Replacements in an antibody Fv directed at a Bacillaceae IrrE N-terminal-like domain

The target was an IrrE N-terminal-like domain-containing protein from Bacillaceae, possibly a single domain of it. Its site spanned a set of strands, their connecting loops and neighboring helices. All structures were modeled, so every effect on binding is a prediction and none was measured.

Target sequence: MRFPYYTTTILEDLITQWYKRHKFTDPDDLNVYTIGSESQIFVTCRPTQASYMRVGKFQEIVLDSRLPYIHQREQFFHELCHALRHAGRQSFMPYSFYELQERDARHFTLYASLPTHMINDYNLSNPAIIDQLSHDFMIPRKVCIERLEKIKSRIVPSDKSNLINLRKEG

Starting Fv: VH: QVQLVESGGGVVQPGRSLRLSCAASGFTFSEYNMHWVRQTTGKGLEWVAIIVRFKNIKYYADSVKGRLTISRDNSKNTLYLQMNSLRVEDTALYYCARTYISGSYQGQSLDIWGQGTMVTVSS VL: DIQMTQSPSTLSASVGDRVTITCRASQSIIDDLAWYQQKPGKAPNLLIYKASSLHSGVPSRFSGSGSGTEFTLTISSLQPDDFATYYCQQDEDLITFGQGTRVEIK

The two are predicted to dock like this:
Amino acid sequence: MRFPYYTTTILEDLITQWYKRHKFTDPDDLNVYTIGSESQIFVTCRPTQASYMRVGKFQEIVLDSRLPYIHQREQFFHELCHALRHAGRQSFMPYSFYELQERDARHFTLYASLPTHMINDYNLSNPAIIDQLSHDFMIPRKVCIERLEKIKSRIVPSDKSNLINLRKEG
Amino acid sequence: QVQLVESGGGVVQPGRSLRLSCAASGFTFSEYNMHWVRQTTGKGLEWVAIIVRFKNIKYYADSVKGRLTISRDNSKNTLYLQMNSLRVEDTALYYCARTYISGSYQGQSLDIWGQGTMVTVSS
Amino acid sequence: DIQMTQSPSTLSASVGDRVTITCRASQSIIDDLAWYQQKPGKAPNLLIYKASSLHSGVPSRFSGSGSGTEFTLTISSLQPDDFATYYCQQDEDLITFGQGTRVEIK
């Protein structure tokens, strides 16, 4: 089911444009090594804390091999935000990369791991929607819950606006 | 207990070669990017080279490209700088240094330095 | 090749003074800047990384600020131990150091 009254954020739209330019249209397209190679970022797994590193033209995202793959995928999208801070003036970001902070990485993670153009075909009324998204996108349930809560908070149901004319009088 | 100790410096004539060594102890050497940095009274600190921890990826300052080669032997916890075709301008105190690792972002700030080894290139 | 220019080259100050050293990059380095302190005959010590983060064990009188092309190291109340040479360093495109600022006793 589509989200007929959802208004996307600027960051969501930029990520959608970026993904579509790279032909990422389905959940299976969000392979971290594929995204890495398309972005000139080397992706490795090591038994260490996840990190992003850059030297010269070399870029690396380290994923924590001690964690399940589903959590490594969340780490990847978090670290990808740091990589974009150093990509110069990319047209999909509405403000300078040097202003991108650690707090912005969480919002980026939600939008990049569960992108609007891919989740738009899902039925939000499905009682198993969180399990379905978590399975299809290989992203932790907590991230899926956060993503959907953020979406629901931005929906304005037009049919409910006509019912808000009554006042309590007493 | 975290320590870097340089050696191999000395006095040499222009055009000759030297090999510097840096012995690491008190940390897992193979997990860190390593650098050479040199210092003169006239020019202050000058970065020379970096070698990345998990791949043999190396970068050099333009002033030393083609003449100096950084390498590492993780089994011996040792960093090297092979210095060929030495020039008077290479005269400096040579430090090895370790990249600081902090949180999820890893810059190339240098948290541990050795004491330095002096290289003098003169006729 | 990002050039780093420090000012002033030499600064005379008394204990208790507020000291400000600036570092300018020839192009944006975002927040990829470190500050080092070096005393004669010693290796540099890392003070500040990522423009404003204090390295472990560094006194809180040291602070860093700035982003883009202009950065500042501030010592809020100069102590006898702070007479030294200070270097900035960028790591956005390889590594380059500023030329140094020597802080001397007045």

Numbering is sequential along each chain. Binder residues are marked VH or VL, and unmarked residues belong to the target. Initially, CDR-H2 covered F42, V55, F58 and E60, CDR-H3 paired with the backbone of Y52, and VL reached R54, R85 and H86. Each step was compared with the baseline, the best design up to that point.

1. In silico, VH R53S/Y59N with VL D32E sharply lowered affinity for the target. In CDR-H2, VH R53 had formed a salt bridge with E60, and the VH Y59 ring had rested against V55, G56 and F58. In CDR-L1, VL D32 had hydrogen-bonded to H86. The variant could not be placed reliably, so its contacts were unknown. Losing both a charge pair and an aromatic surface was a plausible cause. The baseline was kept.

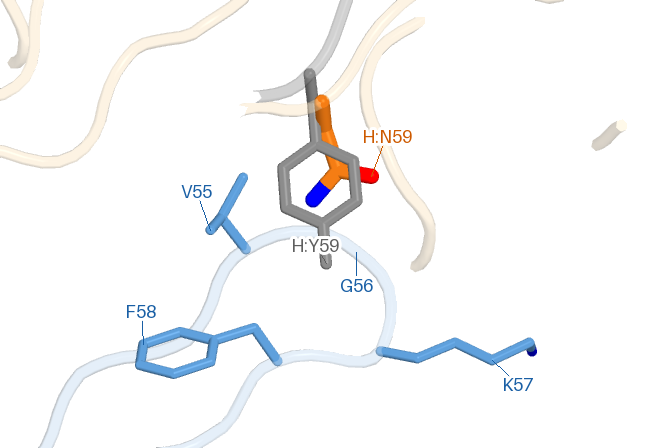
VH Y59N beside target V55, G56 and F58, with the old side chain gray, the new one orange and target residues blue. Throughout, dashed lines are the polar contacts of just the one model drawn; the text counts only contacts that most of the models share.

2. VH F54V with VL L94Y was predicted to be roughly neutral for binding. In CDR-H2, VH F54 had covered F42, F58 and E60, whereas the smaller valine reached only F58. In CDR-L3, tyrosine met G56 as leucine had. Elsewhere, VH Q108 gained V55, VH Y59 lost G56, and the salt bridge from VL D31 to R85 disappeared. The VH F54 ring appeared dispensable, but neither replacement was adopted.

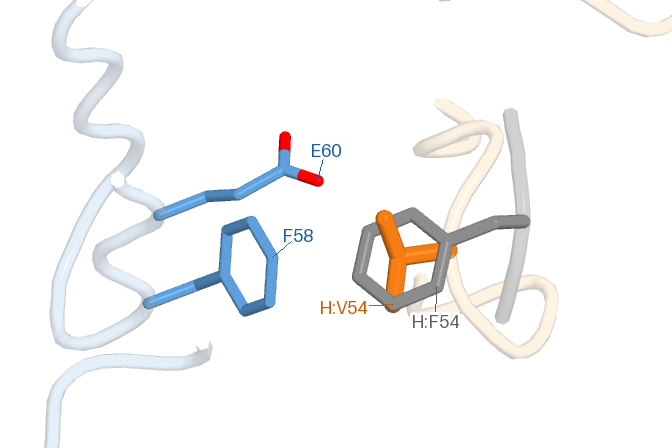
VH F54V near target F58 and E60, with the old binder laid onto the new pose.

3. Variant VH F54L/Y59H behaved as a weaker binder in the model. Leucine kept the phenylalanine's contacts and added T44. Histidine hydrogen-bonded to the V55 backbone but no longer covered G56 or F58. VH V52 and VH Q108 gained contact with V55. As in step 1, shrinking VH Y59 accompanied a decline, suggesting that its broad ring mattered. The baseline stood.

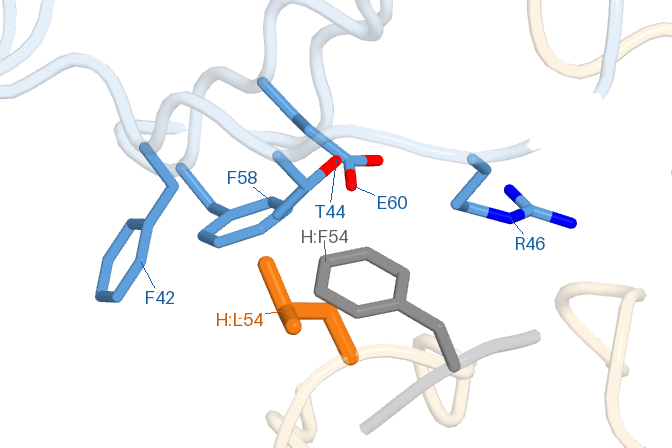
VH F54L among target F42, T44, R46, F58 and E60.

4. In silico, VH I50F/G103L greatly reduced affinity. VH I50 in CDR-H2 had lain against V55, and VH G103 in CDR-H3 had skimmed Q49, A50 and S51. No dependable bound arrangement emerged. Both replacements added bulk, which may have crowded the interface, and both were discarded.

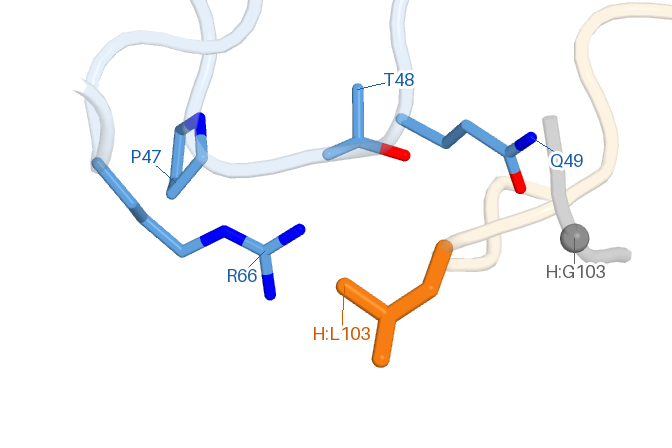
VH G103L near target P47, T48, Q49 and R66.

5. VH I50F/R53T was computed to be strongly unfavorable for binding. The ring again replaced the isoleucine beside V55, and threonine removed the charge that had paired with E60. The complex was too uncertain to interpret. Both positions had featured in earlier large declines, so either could have been responsible, and the baseline remained.

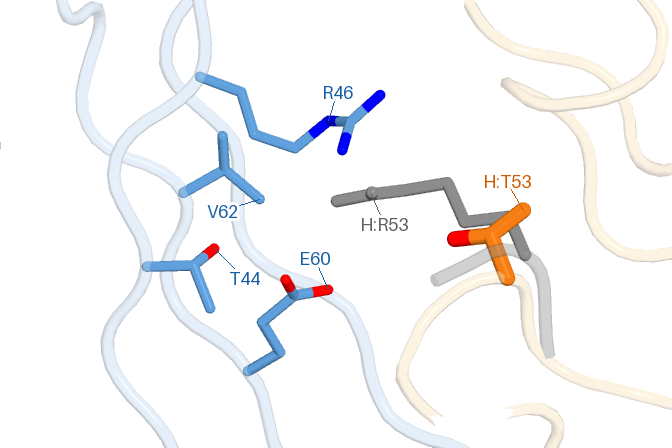
VH R53T near target T44, R46, E60 and V62, with the variant laid onto the baseline pose.

6. Variant VH N33D/I57R behaved as a severely compromised binder in the predictions. VH N33 in CDR-H1 had grazed M53, and VH I57 in CDR-H2 had leaned on F58. No trustworthy complex was obtained. Placing charges beside these nonpolar residues may have been costly, since buried charges must shed water. Neither replacement was kept.

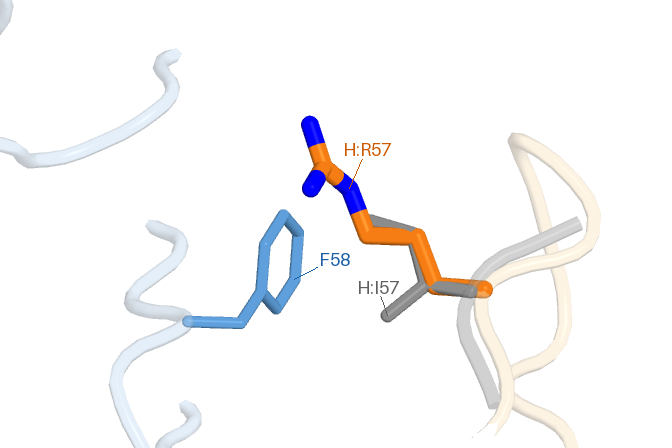
VH I57R beside target F58, with the variant laid onto the baseline pose.

7. In silico, VH V52M/G103E with VL L94A lowered affinity substantially. VH V52 in CDR-H2 had sat at the margin of M53, V55 and F58, and VL L94 had contacted G56. The variant's position on the target was unresolved. Together with step 4, this hinted that VH G103 lacked room for a side chain or supplied needed flexibility, although it was never changed alone. The baseline was unchanged.

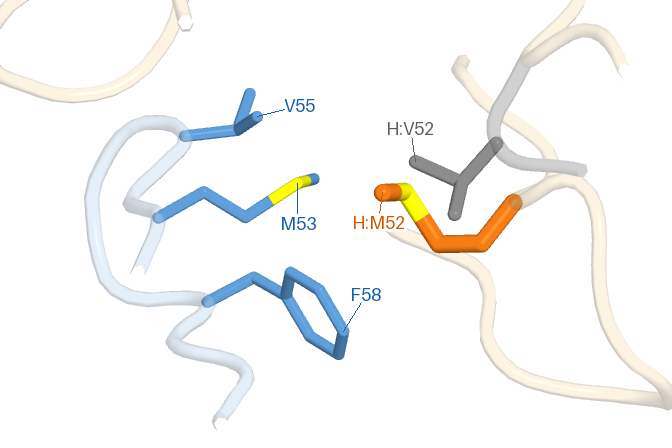
VH V52M near target M53, V55 and F58.

8. VH F54N/S104H was predicted to be favorable for binding. Asparagine gave up F42, F58 and E60 and only brushed R46, while VL L94 lost G56. In CDR-H3, histidine preserved the serine's backbone bond to Y52, reached the helical H78 and E79, and hydrogen-bonded to E79 and the A50 backbone. This link across loop, strand and helix was the likelier source of the gain, though the replacements were not separated. The variant became the baseline.

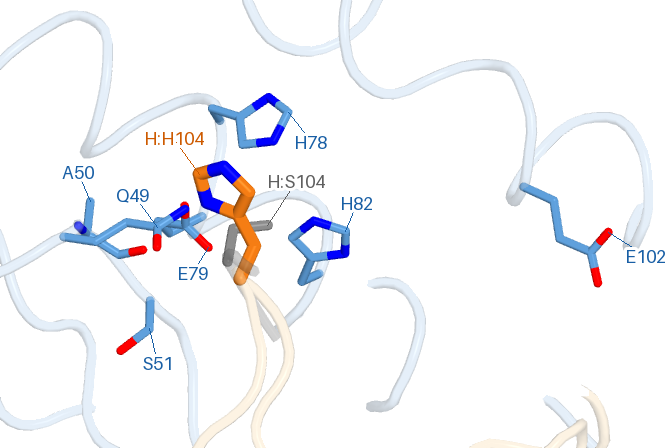
VH S104H among target Q49, A50, S51, H78, E79, H82 and E102.

9. Variant VH I57L with VL D32N behaved as a poorer binder in the model. Leucine still met F58, and asparagine remained peripheral to H86, as aspartate by then was, while also grazing R54. Elsewhere, VH Q106 gained contact with Y52, but VH Y59 lost G56, and VH H104 lost its backbone bond to Y52 and its close fit against E79. These conservative replacements may therefore have acted indirectly. They were dropped.

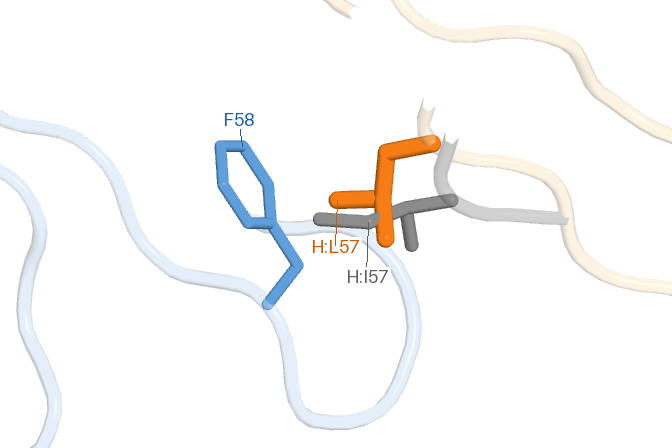
VH I57L beside target F58.

10. In silico, VH K55F/Q106I with VL I30M raised affinity. In CDR-H2, lysine had contacted only F58, whereas phenylalanine covered F42, T44, F58 and E60, the patch vacated in step 8. In CDR-H3, isoleucine kept the glutamine's contacts with S51 and M53 and its backbone bond to Y52. In CDR-L1, methionine retained H86 and exchanged Y98 for R85. VH H104 fitted less closely against E79. Better nonpolar coverage of the strands plausibly explained the gain, and all three replacements entered the baseline.

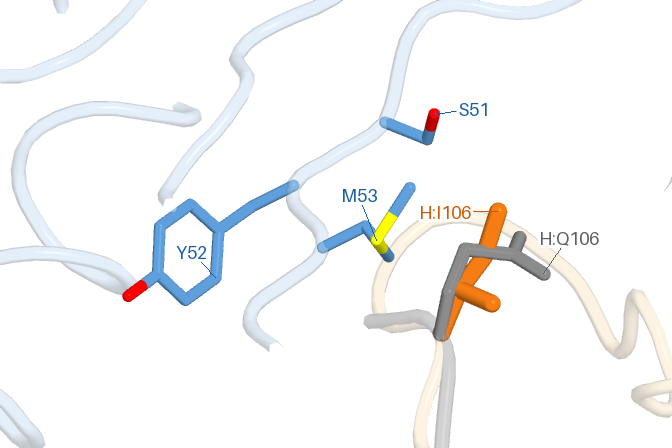
VH Q106I alongside target S51, Y52 and M53.

11. VH F55Y/I106K was computed to be unfavorable for binding. Tyrosine lost T44 but hydrogen-bonded to R46 and E60. Lysine kept the isoleucine's contacts and added a hydrogen bond to S51. The extra bonds may not have repaid the cost of burying polar groups, particularly a charge beside M53. The baseline was retained.

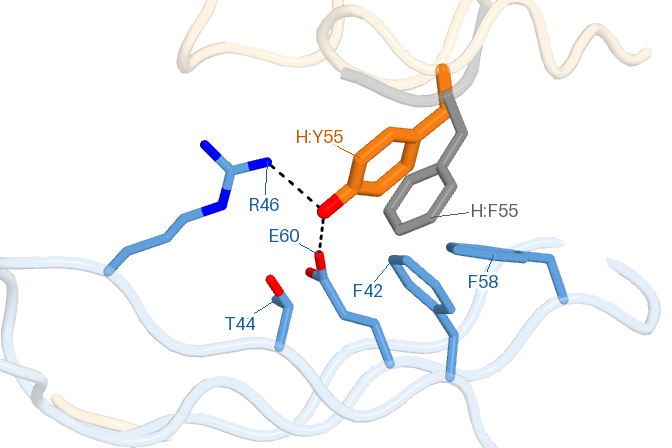
VH F55Y among target F42, T44, R46, F58 and E60.

12. Variant VH H104Q/I106L with VL Q27G behaved as a much weaker binder in the predictions. Glutamine touched Q49 but lost the histidine's bonds to A50, Y52 and E79. Leucine kept S51 and M53 but lost its own backbone bond to Y52. Glycine removed a marginal CDR-L1 contact with R89, and VH Y105 drew away from H86. Unpairing of CDR-H3 from the target strand was the most evident explanation. Nothing was carried forward.

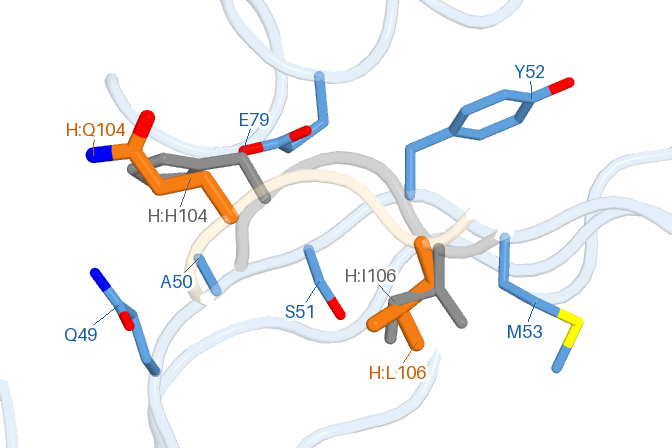
VH H104Q/I106L near target Q49, A50, S51, Y52, M53 and E79.

13. In silico, VH F55H/Y105T with VL E92T left affinity about the same. Histidine stayed against F42 and F58, lost T44 and hydrogen-bonded to E60. VH Y105 in CDR-H3 had engaged Y52 and H86, whereas threonine only skirted Y52 and H82. In CDR-L3, threonine kept a backbone bond to R54 but lost the glutamate's salt bridges to R54 and R89 and its hydrogen bond to H86. The contacts did not explain why these losses were tolerated. The baseline stayed in place.

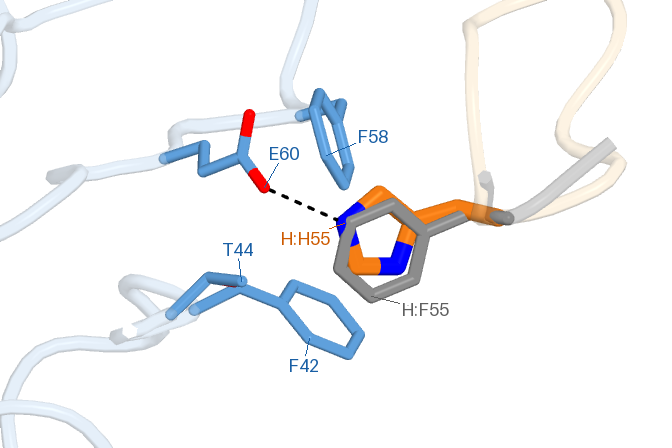
VH F55H beside target F42, T44, F58 and E60.

14. VH N54R/Y105R was predicted to be favorable for binding. VH R54 formed a salt bridge with E60 and lay along R46, which asparagine had scarcely reached. VH R105 exchanged Y52 and H86 for contact with H82 and a salt bridge to E102, near R85. Pairing with the glutamates apparently outweighed repulsion from the nearby target arginines, although neither replacement was tested alone. Both were adopted.

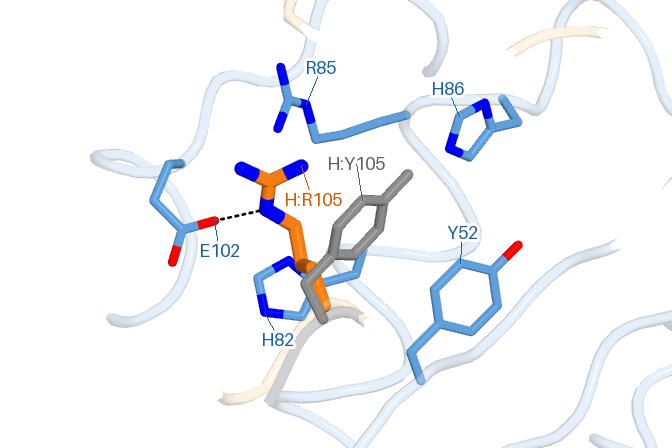
VH Y105R among target Y52, H82, R85, H86 and E102.

The step 14 variant was the best overall, carrying VH F54R/K55F/S104H/Y105R/Q106I and VL I30M. It was predicted to bind far better than the starting Fv, with moderate confidence in the modeled interface.

Final Fv: VH: QVQLVESGGGVVQPGRSLRLSCAASGFTFSEYNMHWVRQTTGKGLEWVAIIVRRFNIKYYADSVKGRLTISRDNSKNTLYLQMNSLRVEDTALYYCARTYISGHRIGQSLDIWGQGTMVTVSS VL: DIQMTQSPSTLSASVGDRVTITCRASQSIMDDLAWYQQKPGKAPNLLIYKASSLHSGVPSRFSGSGSGTEFTLTISSLQPDDFATYYCQQDEDLITFGQGTRVEIK

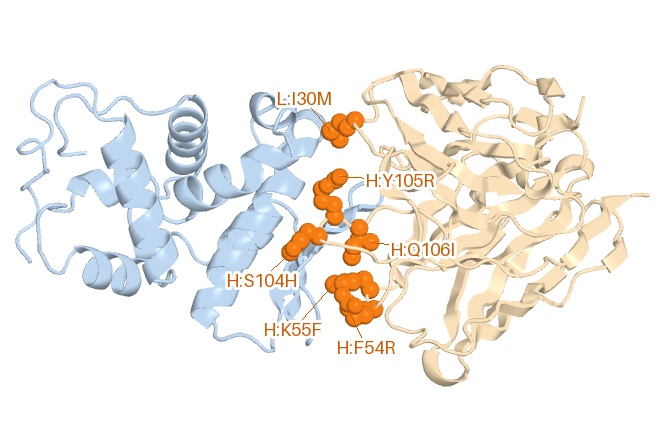
The final complex, with the target pale blue, the binder pale orange and side chains that differ from the start as orange spheres.

Because replacements were made in groups, the preferences at individual positions remained inferences. On the strands, the predictions favored an aromatic ring over F42 and F58, supplied by VH F55, and nonpolar coverage around V55 and F58 from VH I50, VH I57 and VH Y59. In CDR-H3, they favored backbone pairing with Y52, flanked by VH H104 bonding to E79 and an uncharged VH I106 against M53. They also favored arginines facing the target's glutamates, with VH R53 and VH R54 at E60 and VH R105 at E102. The salt bridges of VL E92 appeared less essential. The predictions argued against enlarging VH I50 or VH G103, shrinking VH Y59, removing the VH R53 charge, placing charges beside M53 or F58, and disturbing the backbone bonds to Y52.